Side-chain swaps in a minibinder against a Pseudomonas Nudix hydrolase domain-containing protein

The target was a Nudix hydrolase domain-containing protein from Pseudomonas.

Target sequence: MDESAREAAHRAASDAEQIAWVDEQDNLLGSLVRADLRERGLIGRGTYIMLFNSAGELCVHRRTLSKAIYPGYWDVAAGGMVQANETYAESAARELEEELGVSGVKLTAHDHFYFEDTGNRLWCSAFSAVWDGPLILQPEEVLEARFIPVEQVMLEIQQKPYCPDSLAALRRYLKAQQSDVAKNT

Starting binder sequence: MDLFKGKEGAENARKLIKELEKLRAELLEEIKDLPIKERFDAYFEISEAFEEGMIALLKIVRENE

The predicted pose of the binder on its target:
Amino acid sequence: MDESAREAAHRAASDAEQIAWVDEQDNLLGSLVRADLRERGLIGRGTYIMLFNSAGELCVHRRTLSKAIYPGYWDVAAGGMVQANETYAESAARELEEELGVSGVKLTAHDHFYFEDTGNRLWCSAFSAVWDGPLILQPEEVLEARFIPVEQVMLEIQQKPYCPDSLAALRRYLKAQQSDVAKNT
Amino acid sequence: MDLFKGKEGAENARKLIKELEKLRAELLEEIKDLPIKERFDAYFEISEAFEEGMIALLKIVRENE
Repeated sequence: MDESAREAAHRAASDAEQIAWVDEQDNLLGSLVRADLRERGLIGRGTYIMLFNSAGELCVHRRTLSKAIYPGYWDVAAGGMVQANETYAESAARELEEELGVSGVKLTAHDHFYFEDTGNRLWCSAFSAVWDGPLILQPEEVLEARFIPVEQVMLEIQQKPYCPDSLAALRRYLKAQQSDVAKNT
Repeated sequence: MDLFKGKEGAENARKLIKELEKLRAELLEEIKDLPIKERFDAYFEISEAFEEGMIALLKIVRENE
């Protein structure tokens, strides 16, 4: 089995994927080949699923080196680009199953926000889910995964590169949780 | 002329992006020794401000290329 050839074929298929193309207000304009959308600096849609176990630990995973964006980075959320024929929630369920082998869970919707860096323009929808079962990692997308306490992410980002877009989703999630605590105290 | 218009404006915005990235890295290094909860809170504040600045500067680059 040639892992290098399989990863290259998967990346080529990923680059050819037809994904949602949107305007600055997240109105659907159509679909484009993923590579073209990225090259033209156009806005796509992304989903971010923060997967927790019942102990409240967060699943973090490492992306393969063949990923077009943030190769080899750690990620606090499963997810990916939304296809033009999907809702955010449909995409989130699909990506969670594809990347981590998790299905049949309730997705709780969280923040919806715009994110941009030098390589990425995205409208983002964040979700969370709870899972205590085994993970089945997609070898073309995910090198490794583990559940860690959320506070440990801070130690991790000092030592390892983490995807800034999923960190933005986590930050927004945690800030909303802190606001709820402040109101109750 | 206009510092943020035309070819020069895109160039100036790119310069500011580089300085913003450098400053972010310096600030993140400065908080390394804070207790973990305070470090997390400081990281949130730095990241939020950086992301807002990046959005504004990248818009200038796009509009003037």

All structures and binding effects were predicted by computation, and none was measured experimentally.

The swap F40K, in the binder's second helix, was predicted to be neutral, so the starting design remained the running best. F40 had rested against target V150, E151, M154 and L174, whereas lysine kept only M154. That methionine also lost binder R39 and Y43 but gained F44. The contacts did not explain why losing so much nonpolar packing was tolerated.

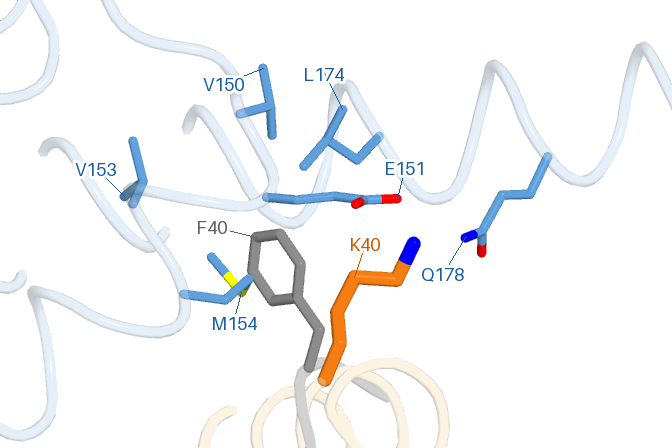
F40K, with the old side chain in gray, the new one in orange, and target residues including V150, E151, M154 and L174 in blue. Dashes in these pictures mark polar contacts in a single prediction; some don't hold up in repeat predictions, and the text doesn't count them.

L58S, farther along the same helix, was predicted to be deleterious and was dropped. Leucine had lain across target E116, D117 and T118, where a strand runs into a loop, while serine only grazed E116. In this design, the smaller side chain apparently gave up packing without gaining anything in return.

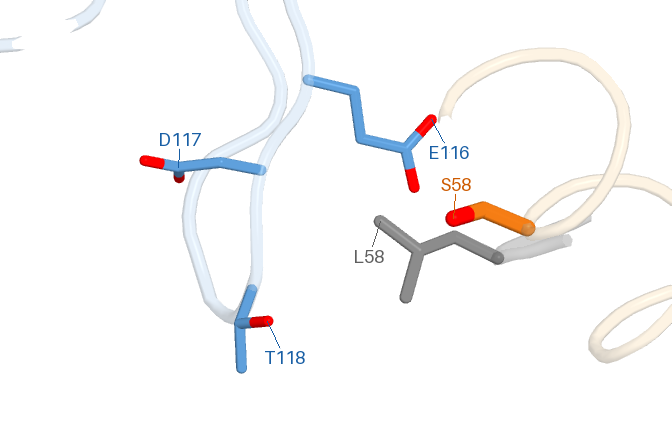
Binder swap L58S beside target E116, D117 and T118.

The prediction for D41E was neutral, and the swap was not kept. Both acids only brushed target Q178, consistent with a peripheral position where extra length mattered little.

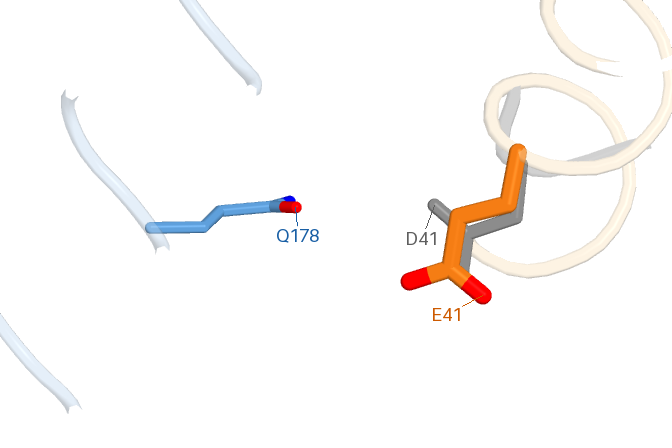
Binder swap D41E beside target Q178.

F40M+D41E was predicted to be beneficial and became the running best. Binder M40 retained contact with target V150, E151 and M154 but not L174, and E41 stayed at the fringe of target Q178. Since D41E alone had been neutral, methionine was the likelier source of the gain. Its flexible nonpolar chain may have fitted this helical surface better than a rigid ring.

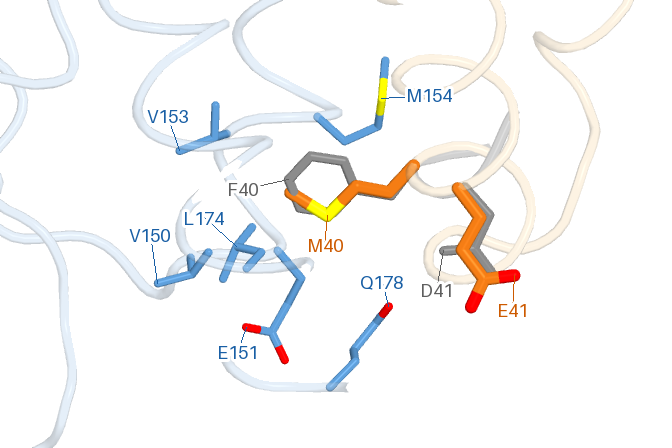
Binder swaps F40M+D41E with target V150, E151, M154, L174 and Q178.

S47G, made on this new background, was predicted to be deleterious and was set aside. Neither residue had more than glancing contact with target R171. Elsewhere, binder L28 and K32 gained contacts with target Q158, and binder R39 left target M154. These shifts offered no clear cause, but glycine may have destabilized the middle of the second helix.

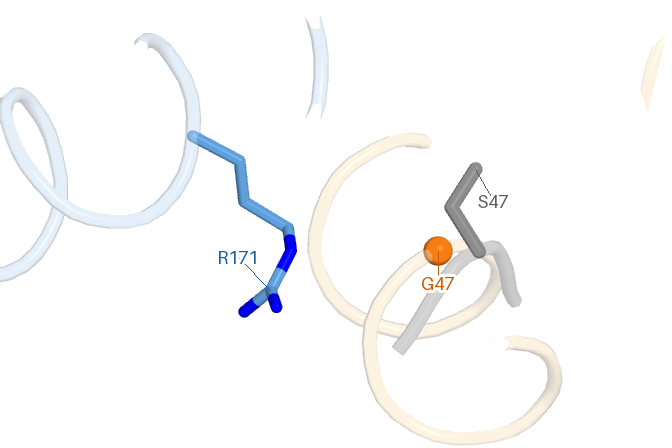
Binder swap S47G near target R171.

A strongly deleterious effect was predicted for Y43H+L58S, which was rejected. Binder Y43 had covered target M154 and I157, but histidine reached only I157, and binder S58 kept only E116 of leucine's three target partners. Binder I36 and R39 also withdrew from target M154, although F44 moved onto it. Thinner packing at both ends of the interface was a plausible cause, but the share due to Y43H was not isolated.

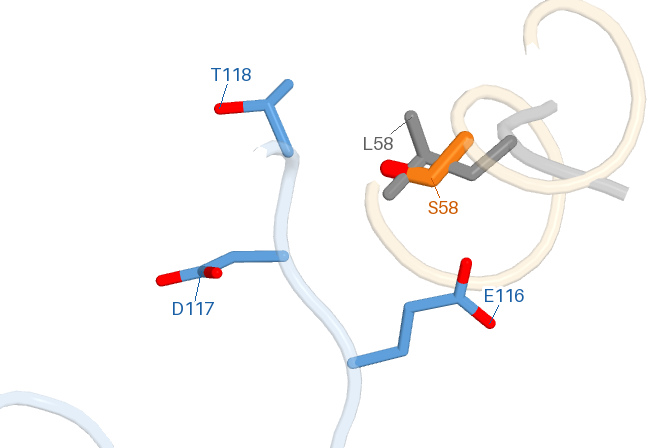
Binder swap L58S, from Y43H+L58S, with target E116, D117 and T118.

F44I was predicted to be neutral, leaving the running best unchanged. Isoleucine preserved the ring's contacts with target R171 and L174 and added K175. The backbone of binder L28 gained a hydrogen bond to target Q158, while some packing on target M154 and F115 was lost. A branched aliphatic side chain therefore seemed an adequate substitute for the aromatic one.

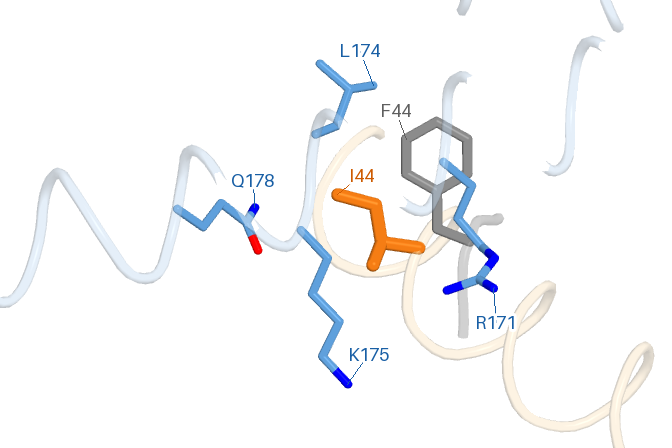
Binder swap F44I among target R171, L174, K175 and Q178.

For L58D the prediction was strongly deleterious, and the variant was discarded. Leucine had contacted target E116, D117 and T118, but with aspartate the binder could not be placed reliably, so no new contacts could be read. Repulsion from the two target acids was a reasonable inference.

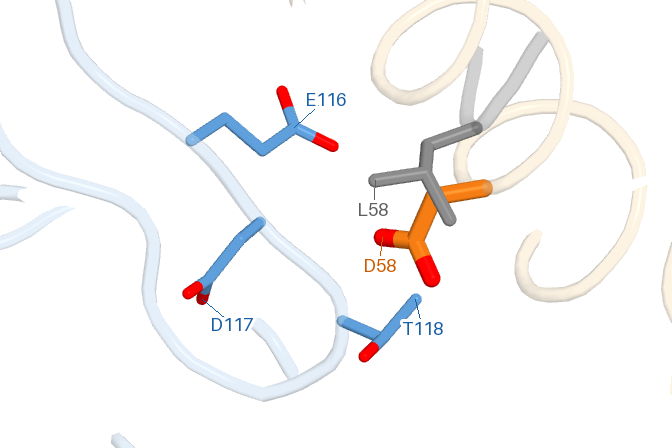
Binder swap L58D with target E116, D117 and T118.

Y43N was predicted to be deleterious and was not carried forward. Tyrosine's packing against target M154 and I157 gave way to marginal contact with I157 and R171. Among other shifts, binder S47 replaced E48 in packing against target R171. The short polar amide probably could not cover the nonpolar patch as the ring had.

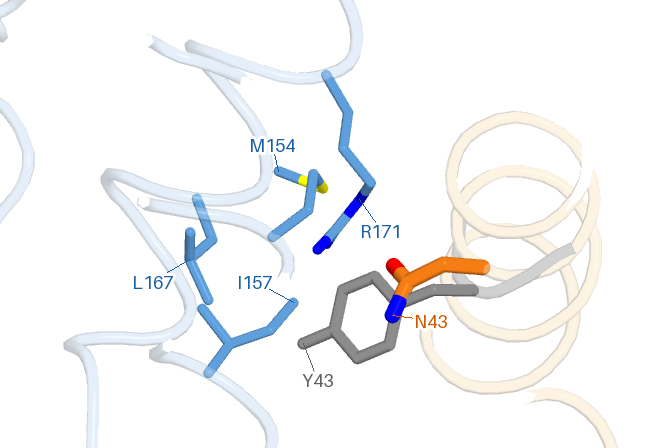
Binder swap Y43N with target M154, I157, L167 and R171.

R39P was rejected after being predicted to be strongly deleterious. Arginine had leaned on target M154 and hydrogen-bonded to target Q158, whereas proline made no lasting contact. The arginine's packing had also vanished in neutral variants, so the likelier causes were the lost hydrogen bond and distortion of the second helix by proline, which lacks a backbone amide hydrogen.

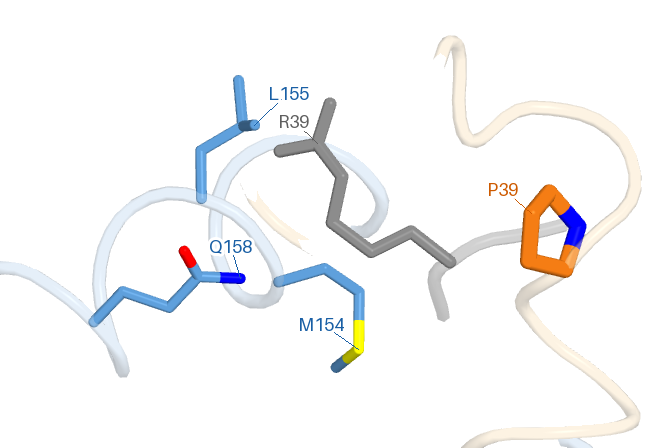
Binder swap R39P near target M154, L155 and Q158.

E48F was also predicted to be strongly deleterious and was dropped. Glutamate had sat against target R171 and formed a salt bridge with target K175, while phenylalanine merely skimmed R171 and R172. Binder E45 took up a salt bridge with K175, but this apparently did not make up for removing an acid from that basic stretch of helix.

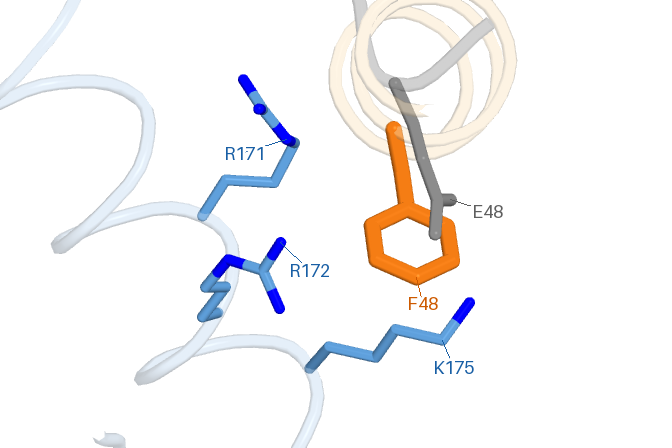
Binder swap E48F with target R171, R172 and K175.

The variant E41L+L58Q was predicted to be deleterious, and neither swap was retained. Binder position 41 remained barely in reach of target Q178. Glutamine touched target E116 and hydrogen-bonded to T118, but lacked leucine's packing on D117 and T118. That trade may have been unfavorable, although a cost from placing leucine at the interface rim could not be excluded.

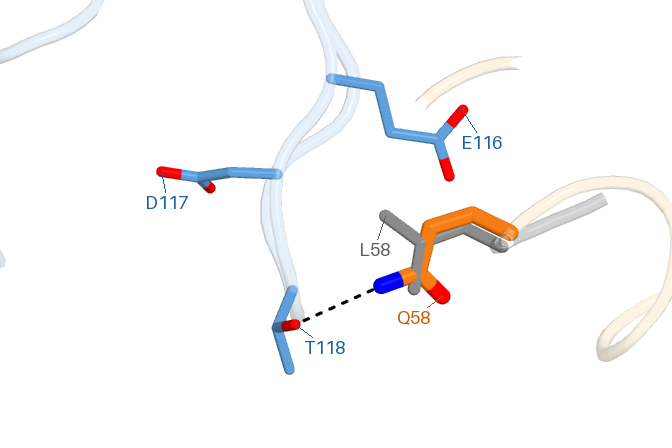
Binder swap L58Q, from E41L+L58Q, with target E116, D117 and T118.

With E51F, the predicted effect was strongly deleterious, and the running best stood. The ring kept glutamate's contact with target F115 and added P164, but the salt bridge to target R171 was gone. Binder M40 and Y43 also lost some packing. The added nonpolar contact appeared to be a poor exchange for the charge pair.

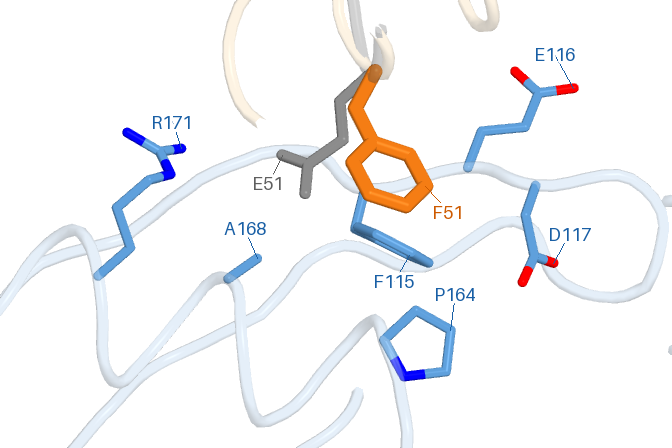
Binder swap E51F with target residues including F115, P164, A168 and R171.

E48W was predicted to be strongly deleterious and was not adopted. Tryptophan, like glutamate, lay against target R171, but it could not form the salt bridge to target K175. Together with E48F, this suggested that the position needed its negative charge, tolerated bulky rings poorly, or both.

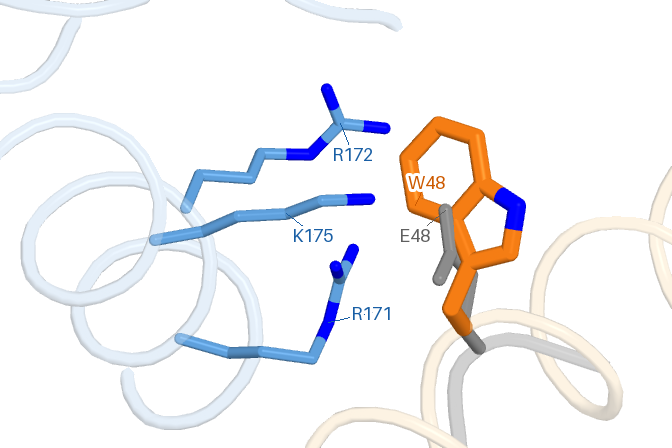
Binder swap E48W with target R171, R172 and K175.

L23A+I36E+F44I was predicted to be beneficial, and all three swaps entered the running best. Binder position 23, in the first helix, had no persistent target contact before or after. Binder I36 had touched target M154 and L155, while E36 lay against target E151 despite their like charges. Binder I44 met target L174 and K175, where F44 had met R171 and L174. Elsewhere, binder L28 settled onto target I157 and Q158 and binder Y43 reached target R171, while binder R39, M40 and E51 each lost some packing. Closer engagement of the first helix may have helped, but no single swap could be credited, and F44I alone had been neutral.

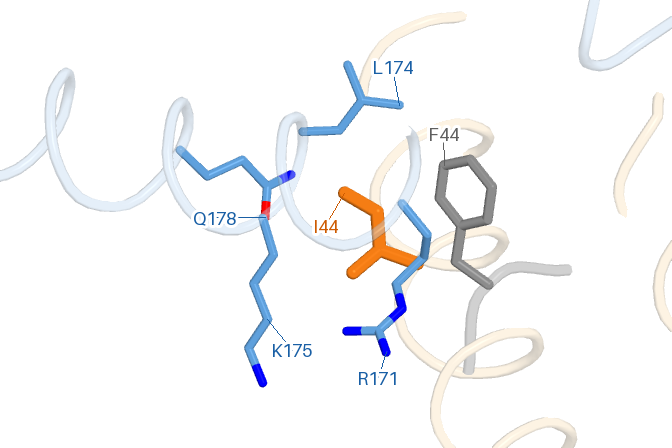
Binder swap F44I, from L23A+I36E+F44I, with target R171, L174, K175 and Q178.

L58S, made on this running best, was predicted to be beneficial and was kept. Serine retained leucine's contacts with target E116 and D117 and replaced the packing on T118 with a hydrogen bond to its backbone. Binder I55 also reached target E116, while binder Y43 left target R171. The same swap had been deleterious in the starting design, where this bond was absent. The intervening swaps may have repositioned the helix enough for the short hydroxyl side chain to reach the loop.

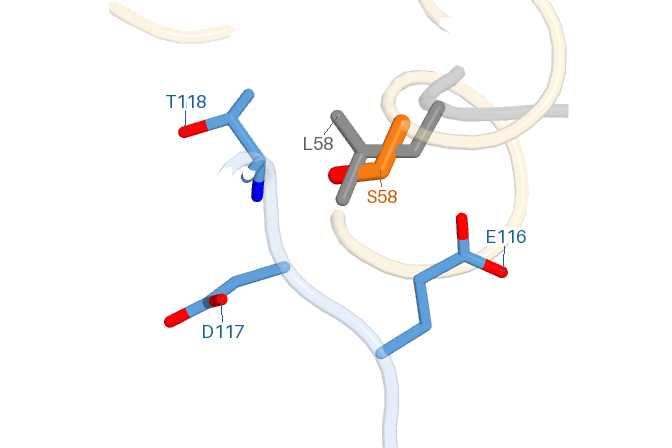
Binder swap L58S alongside target E116, D117 and T118.

The best design overall carried L23A+I36E+F40M+D41E+F44I+L58S. Together these swaps were predicted to be strongly beneficial relative to the start, and the interface was modelled with confidence.

Final binder sequence: MDLFKGKEGAENARKLIKELEKARAELLEEIKDLPEKERMEAYIEISEAFEEGMIALSKIVRENE

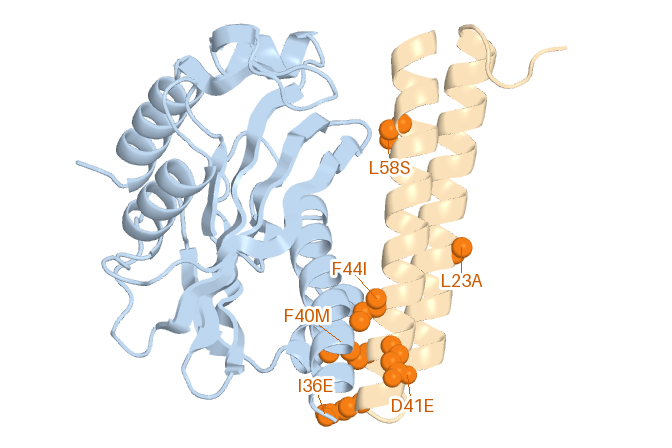
The whole final complex, with the target in pale blue, the binder in pale orange and the side chains that differ from the start as orange spheres.

Overall, the predictions favored a binder helix that matched three neighboring target surfaces. Facing target R171 and K175, they favored glutamates at binder positions 48 and 51, both of which formed salt bridges. Over target M154, I157 and L174, they favored methionine at binder position 40, tyrosine at 43 and a nonpolar residue, either isoleucine or phenylalanine, at 44. In the final model the binder's first helix added support, with L28 against target I157 and Q158 and the backbone of A25 hydrogen-bonded to Q158. Along target Y114 to T118, binder M54 and I55 supplied packing and binder R62 paired with target E116, although these positions were never varied. Binder position 58 depended on context, with serine preferred to leucine only in the design where it bonded to the backbone of target T118.

The predictions disfavored aromatic rings at binder positions 48 and 51, aspartate at 58 beside the target's acids, and a small polar residue at 43. They also disfavored the helix-weakening residues proline at 39 and glycine at 47.